# Side-chain changes in a minibinder against a putative pre-16S rRNA nuclease

The target was a bacterial putative pre-16S rRNA nuclease.

Target sequence: MKYLGVDFGMKRAGLAVSQGQLATPWKTVEGKGWLDLAEKISQIVSEENFEKIVVGLPEGQMGKKVQKFINLLLKKSLDVVSADETLTSKGAFKLMITTGKGKEKRKSDDAVAAALILQNYLDELTG

Starting binder sequence: SKKIKEEKKKFIGFMLAVGKAFIDKHKDDPKYQDFIEEILKLKNKDEKVTKILDLLEFYAINVNSKNILHMVRRFAKRMKFFLSQ

Predicted complex (target, then binder):
Amino acid sequence: MKYLGVDFGMKRAGLAVSQGQLATPWKTVEGKGWLDLAEKISQIVSEENFEKIVVGLPEGQMGKKVQKFINLLLKKSLDVVSADETLTSKGAFKLMITTGKGKEKRKSDDAVAAALILQNYLDELTG
Amino acid sequence: SKKIKEEKKKFIGFMLAVGKAFIDKHKDDPKYQDFIEEILKLKNKDEKVTKILDLLEFYAINVNSKNILHMVRRFAKRMKFFLSQ
């Protein structure tokens, strides 16, 4: 099964891919805002034939935007799950590698965060 | 075994990227500097990833995160599998 992991942000999303058991960082996508970004990611899902999308679901205001993104994908009949089922996992991964680091590494960190999110989901499927 | 070698290469690349992101964030933290210095001296990628996993486990214990610890131990199990091939 071809998986896409998404660390969705306001203007930037990190993407990771898996063909089964192993997630790898792929790339970062930029948009003019959350709607433009969501449309770009939806196009990538269609073009690359991703079968399941795993989306990191942050708390608070950003969580509401991510839920709108998830709803957009669901309307397209895509198989989408949020990675909010283990609430401490998502926050812990980002705290480990991404908080307060300045401007110079944000793109690569987003893709790595997406891969951690996707890998944790895949590992939980097998116990 | 061609598939396994390709998967190992991807996993090594992933773990090196995680290690780099961790080091970039924590390079000024005295708790991790000895680990970080040892990792940066290693040239063999298998040894480097193994030591990165040791560092991540140390971090997970230090911050008392069961979720990070569980994740890191799963990565370590996967690395053991690849090294045994």

Every structure and effect described here was predicted, and none was measured.

## Variant 1: Lys10Ile and Asn67Phe

According to the model, Lys10Ile and Asn67Phe together probably raised affinity greatly. The starting binder could not be placed reliably, whereas now Ile10 in helix 1 lay against target Leu22, and Phe67 in helix 4 against target Ser89, Ala92, Phe93 and Asn120. Burying nonpolar surface presumably helped, though neither change could be credited alone. This variant became the template, the design on which further changes were made.

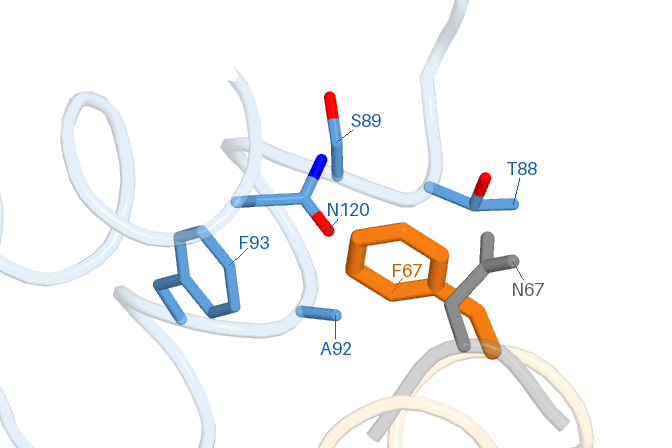
Asn67Phe, with the old side chain gray, the new one orange, and target Ser89, Ala92, Phe93 and Asn120 blue. In every panel, a dashed line is a polar contact in that particular model; the text goes by what most predictions agree on, which may be fewer bonds.

## Variant 2: Met71Phe

With Met71Phe, predicted binding fell sharply. Met71 in helix 4 had rested on target Phe93 and Leu116, but the variant had no dependable docking position. A rigid ring may have been too bulky in this setting, one turn from the binder's Phe75. The template was retained.

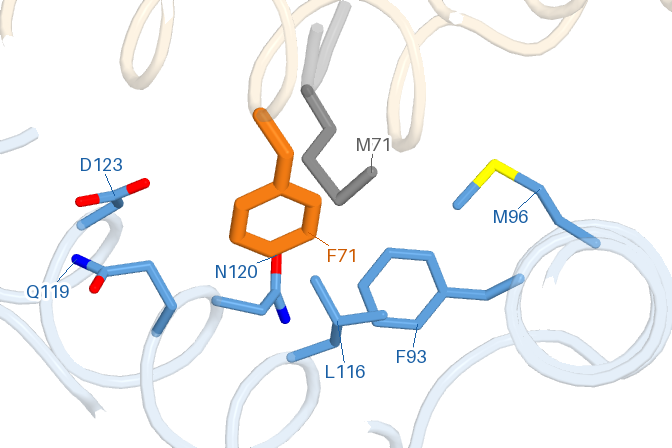
Met71Phe beside target Phe93, Met96 and Leu116.

## Variant 3: Phe75Asn

Modelled binding improved after Phe75Asn. Phe75 in helix 4 had touched target Leu116 and Gln119, while asparagine made no lasting contact; meanwhile, binder Met71 gained target Met96. Removing the ring perhaps let neighboring side chains settle better. This variant became the template.

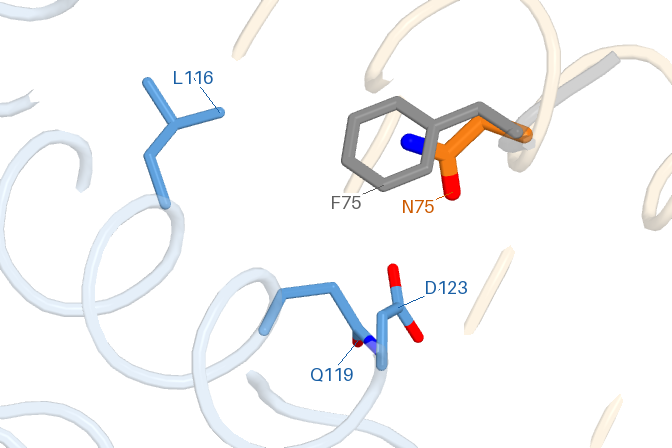
Phe75Asn near target Leu116, Gln119 and Asp123.

## Variant 4: Phe14Ile

The interface after Phe14Ile was predicted to be far less stable. Phe14 in helix 1 had covered target Ala115, Leu116 and Gln119, and with isoleucine no reliable complex emerged. Isoleucine branches next to the backbone, a shape that may have fitted this helical site poorly. The change was dropped.

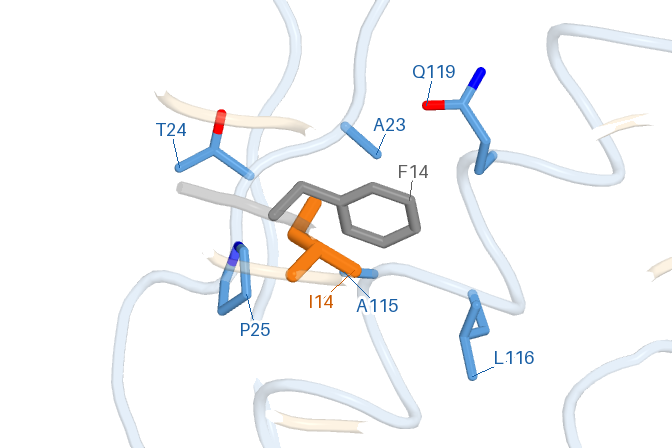
Phe14Ile with target Pro25, Ala115, Leu116 and Gln119.

## Variant 5: Phe14Leu

Phe14Leu was expected to make the binder hold the target about as well as before. Leucine kept target Gln119 and exchanged Ala115 and Leu116 for Pro25, while binder Arg74 gained a salt bridge to target Asp123. Gains may have balanced losses, and the template kept Phe14.

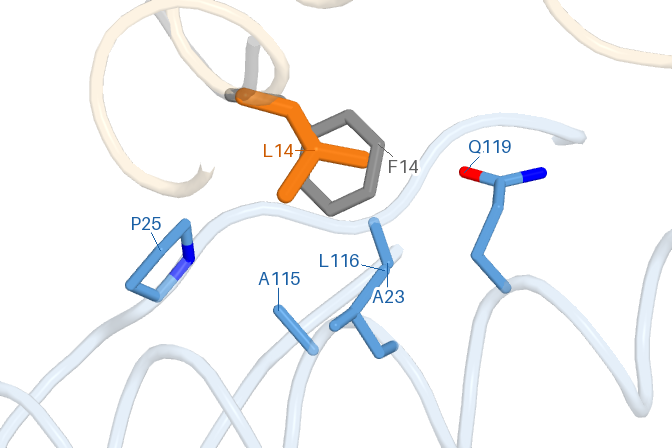
Phe14Leu among target Pro25, Ala115, Leu116 and Gln119.

## Variant 6: Phe22Trp

By the model's estimate, Phe22Trp probably lowered affinity greatly. Phe22 in helix 1 had leaned on target Met96, but the tryptophan variant could not be positioned with confidence. The larger indole possibly exceeded the available space. Phe22 stayed.

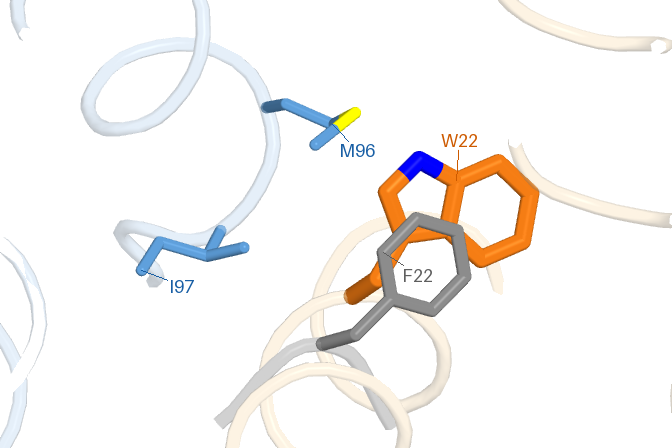
Phe22Trp next to target Met96 and Ile97.

## Variant 7: Met71Phe with Asn75 present

When Met71Phe was made on the template carrying Asn75, predicted binding went up. The ring kept target Phe93 and Leu116, lost Met96, and added Gln119 and Asn120. Only binder position 75 distinguished this design from variant 2, suggesting that two phenylalanines had competed for the space over target Leu116 and Gln119. This variant became the template.

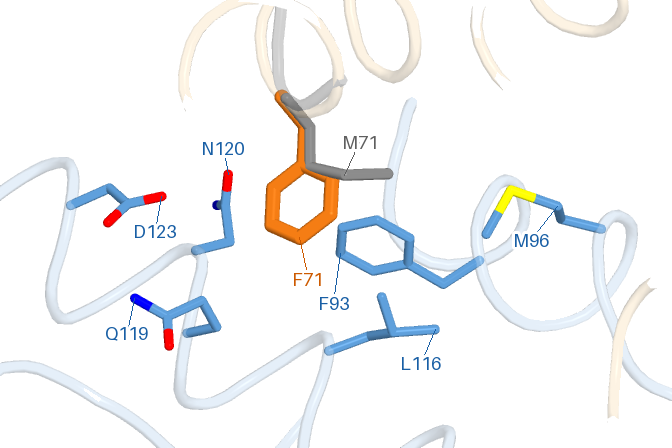
Met71Phe with target Phe93, Leu116, Gln119 and Asn120.

## Variant 8: His70Lys

Computed binding remained comparable after His70Lys. His70 in helix 4 had no persistent partner; lysine formed a salt bridge with target Glu124, while binder Arg74 lost contact with target Asp123. Exposed ion pairs often yield little because water competes for both charges, which may have applied here. His70 was kept.

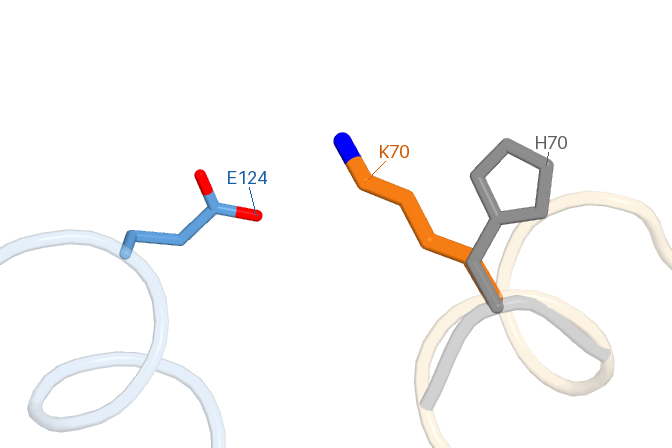
His70Lys and target Glu124.

## Variant 9: Phe67Tyr

The modelled interface after Phe67Tyr was plausibly less stable. Tyrosine kept target Ala92, Phe93 and Asn120, traded Ser89 for Leu87, and hydrogen-bonded to Asn120. Binder Leu56 and Arg74 also gained contacts with target Met96 and Glu124, respectively. These gains did not explain the decline, though stripping water from the hydroxyl may have been costly. Phe67 remained.

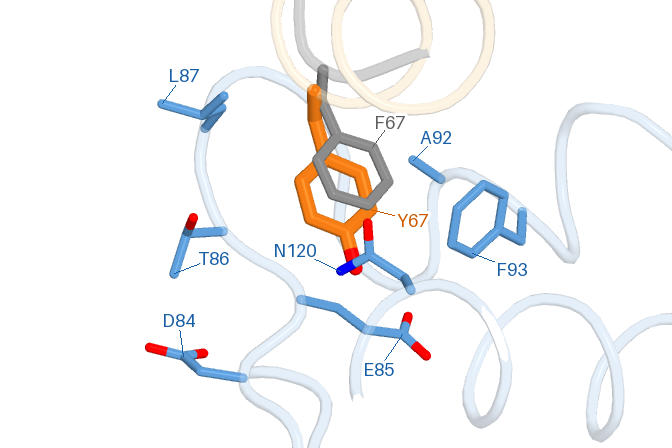
Phe67Tyr beside target Leu87, Ala92, Phe93 and Asn120.

## Variant 10: Ala21Ser

Ala21Ser made no appreciable difference to predicted binding. In helix 1, serine preserved alanine's contact with target Ile97 and added a hydrogen bond to target Asp109, while binder Val18 reached target Val112. The new bond perhaps only replaced bonds to water. The template was unchanged.

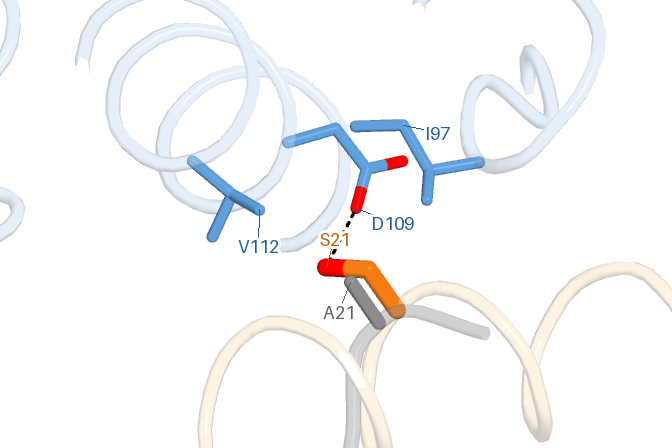
Ala21Ser near target Ile97, Asp109 and Val112.

## Variant 11: Arg78Asn

The model indicated that Arg78Asn probably caused a large loss of affinity. Arg78 in helix 4 had lain against target Leu22 and formed a salt bridge with target Asp123. Asparagine only grazed Asp123, and binder Ile68 lost target Phe93. A short, neutral side chain apparently supplied neither the reach nor the charge needed. Arg78 was retained.

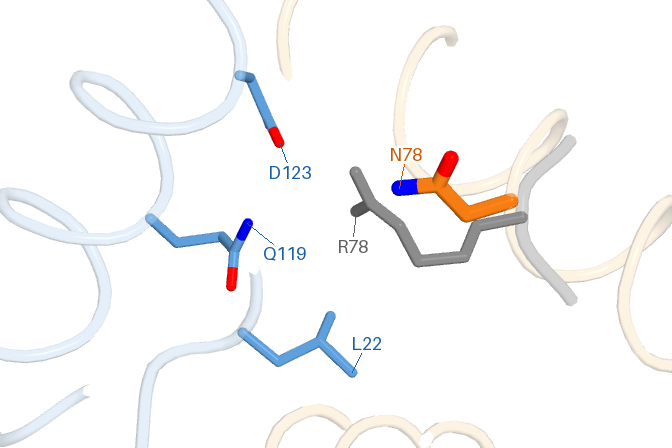
Arg78Asn with target Leu22, Gln119 and Asp123.

## Variant 12: Phe14Leu with Phe71 present

On the template carrying Phe71, Phe14Leu left predicted binding about level. Leucine again touched target Pro25 and Gln119 and gave up Ala115 and Leu116; this time binder Leu56 gained packing against target Met96. Leucine thus seemed an adequate hydrophobic substitute in both backgrounds, but it was not carried forward.

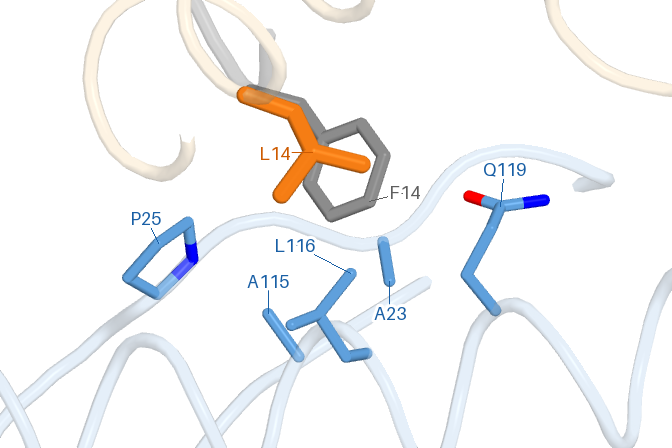
Phe14Leu beside target Ala23, Pro25, Ala115, Leu116 and Gln119.

## Variant 13: Val18Met

Computed binding deteriorated after Val18Met. In helix 1, methionine kept valine's contact with target Leu116 and extended to target Met96. Binder Phe14 gained target Pro25, but binder Ile10 lost target Leu22, hinting that the longer side chain shifted the helix. Val18 stayed.

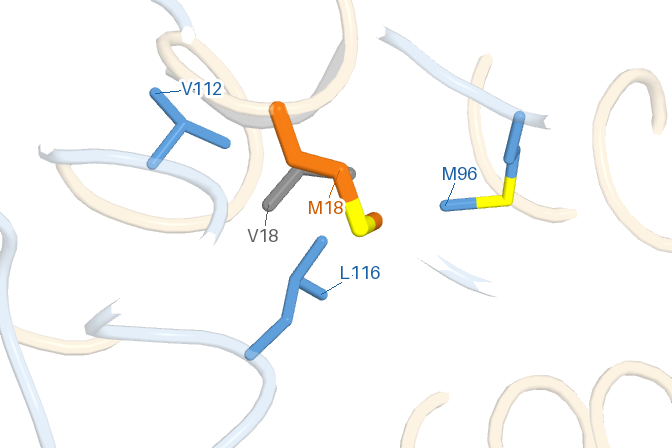
Val18Met among target Met96, Val112 and Leu116.

## Variant 14: Arg74His

After Arg74His, the predicted interface was plausibly as stable as before. Histidine in helix 4 lay against target Asp123 as arginine had, and binder Asn75 gained a hydrogen bond to that aspartate. A full positive charge seemed dispensable here. The template kept Arg74.

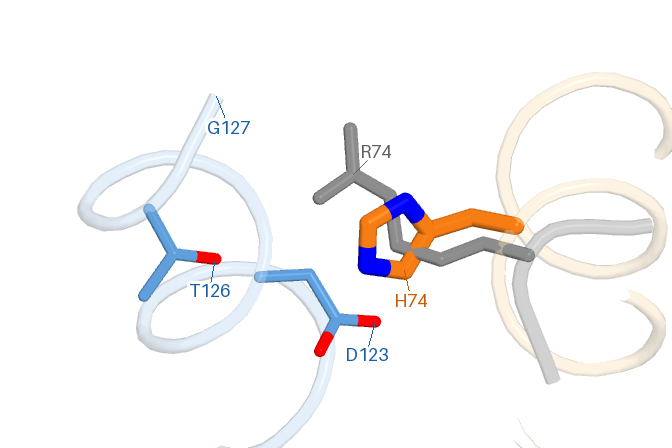
Arg74His near target Asp123, Thr126 and Gly127.

## Variant 15: His26Tyr

His26Tyr gave a binder expected to perform much like the template. His26 in helix 1 had hydrogen-bonded to the backbone of target Met96; tyrosine bonded to the backbone of target Leu95 and rested on Met96. One backbone bond apparently substituted for another, and the change was not adopted.

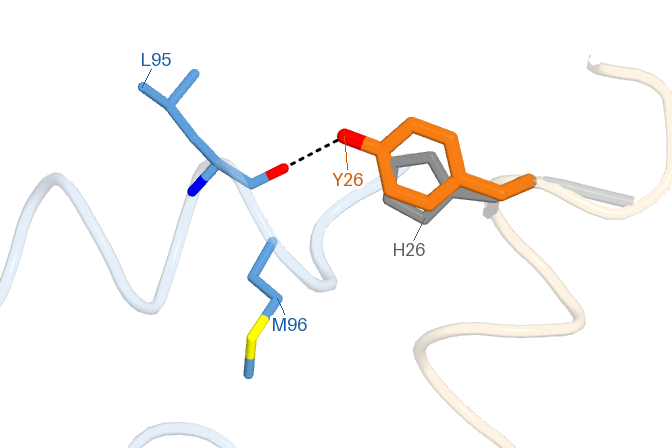
His26Tyr with target Leu95 and Met96.

## Variant 16: Phe14Ala and Arg78Leu

In the model, Phe14Ala with Arg78Leu probably reduced affinity severely, and no trustworthy bound arrangement remained. The pair removed both the ring over target Ala115, Leu116 and Gln119 and the charge paired with target Asp123. Either loss could have mattered, and their shares could not be separated. Neither change was kept.

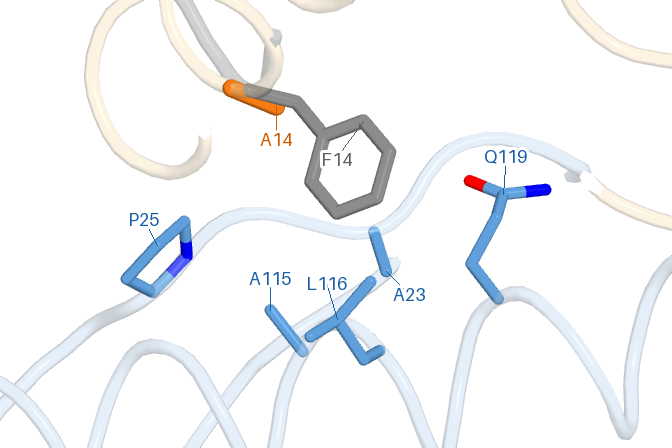
Phe14Ala, with the variant overlaid on the earlier design's pose, near target Ala115, Leu116 and Gln119.

## Variant 17: Leu56Phe

With Leu56Phe, predicted binding went down. Leu56 in helix 3 had only brushed target Met96, whereas phenylalanine packed against it. Binder Val18 gained target Val112, but binder Lys25 lost target Thr99. The extra bulk may have disturbed the seating of helix 1. Leu56 remained.

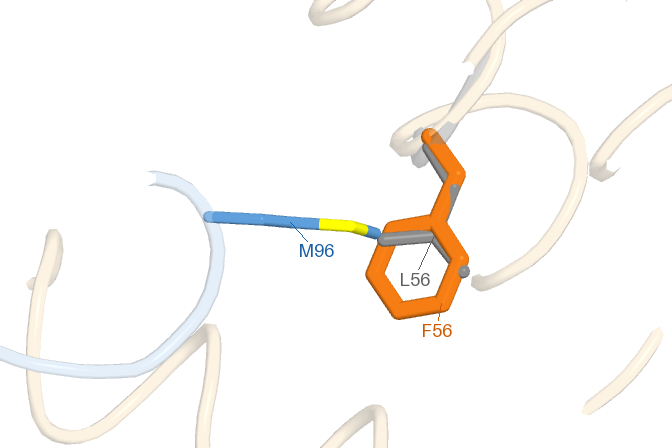
Leu56Phe next to target Met96.

## Variant 18: Asp24Gln

Modelled binding stayed comparable after Asp24Gln. Asp24 in helix 1 had formed a salt bridge with target Lys105, while glutamine made only marginal contact with target Asp109. That ion pair presumably contributed little, and the template stood.

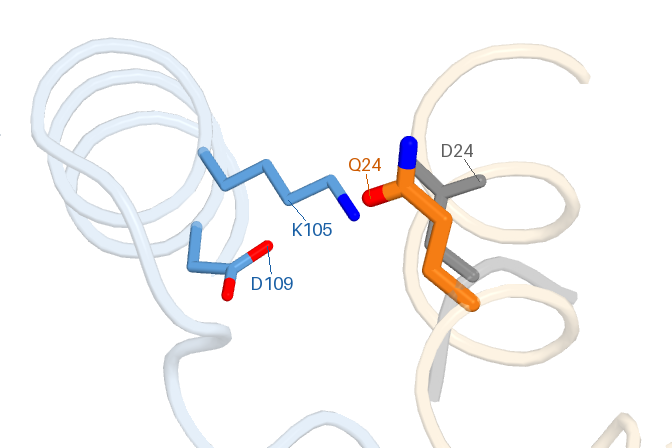
Asp24Gln with target Lys105 and Asp109.

## The final design and what the target favored

The best design was variant 7, which carried Lys10Ile, Asn67Phe, Met71Phe and Phe75Asn. It had a confidently modelled interface and was predicted to bind far better than the start.

Final binder sequence: SKKIKEEKKIFIGFMLAVGKAFIDKHKDDPKYQDFIEEILKLKNKDEKVTKILDLLEFYAINVNSKFILHFVRRNAKRMKFFLSQ

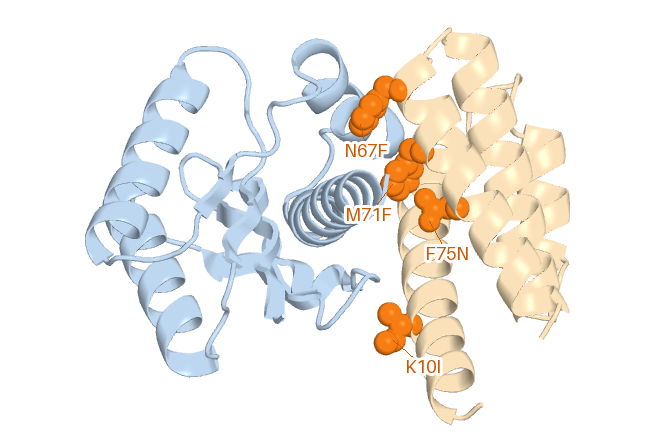
The whole final complex, with the target pale blue, the binder pale orange, and side chains that differ from the start as orange spheres.

The predictions favored a largely hydrophobic face built from binder helices 1 and 4. On helix 1, Ile10 met target Leu22, phenylalanine or leucine at position 14 met target Gln119, a compact Val18 met target Leu116, and Phe22 met target Met96. On helix 4, phenylalanines at 67 and 71 shared target Phe93 and Asn120, with Phe71 favored only once the smaller asparagine occupied position 75. The long, positive Arg78 spanned target Leu22 and Asp123. Binder positions 21, 24, 26, 70 and 74 accepted the polar alternatives tried, without clear benefit.

The predictions disfavored isoleucine at binder position 14, asparagine at 78, Ala14 combined with Leu78, a ring hydroxyl at 67, and phenylalanines at both 71 and 75. They also disfavored the larger side chains tried at 18, 22 and 56, all near target Met96, where a side chain's fit appeared to count for more than its size.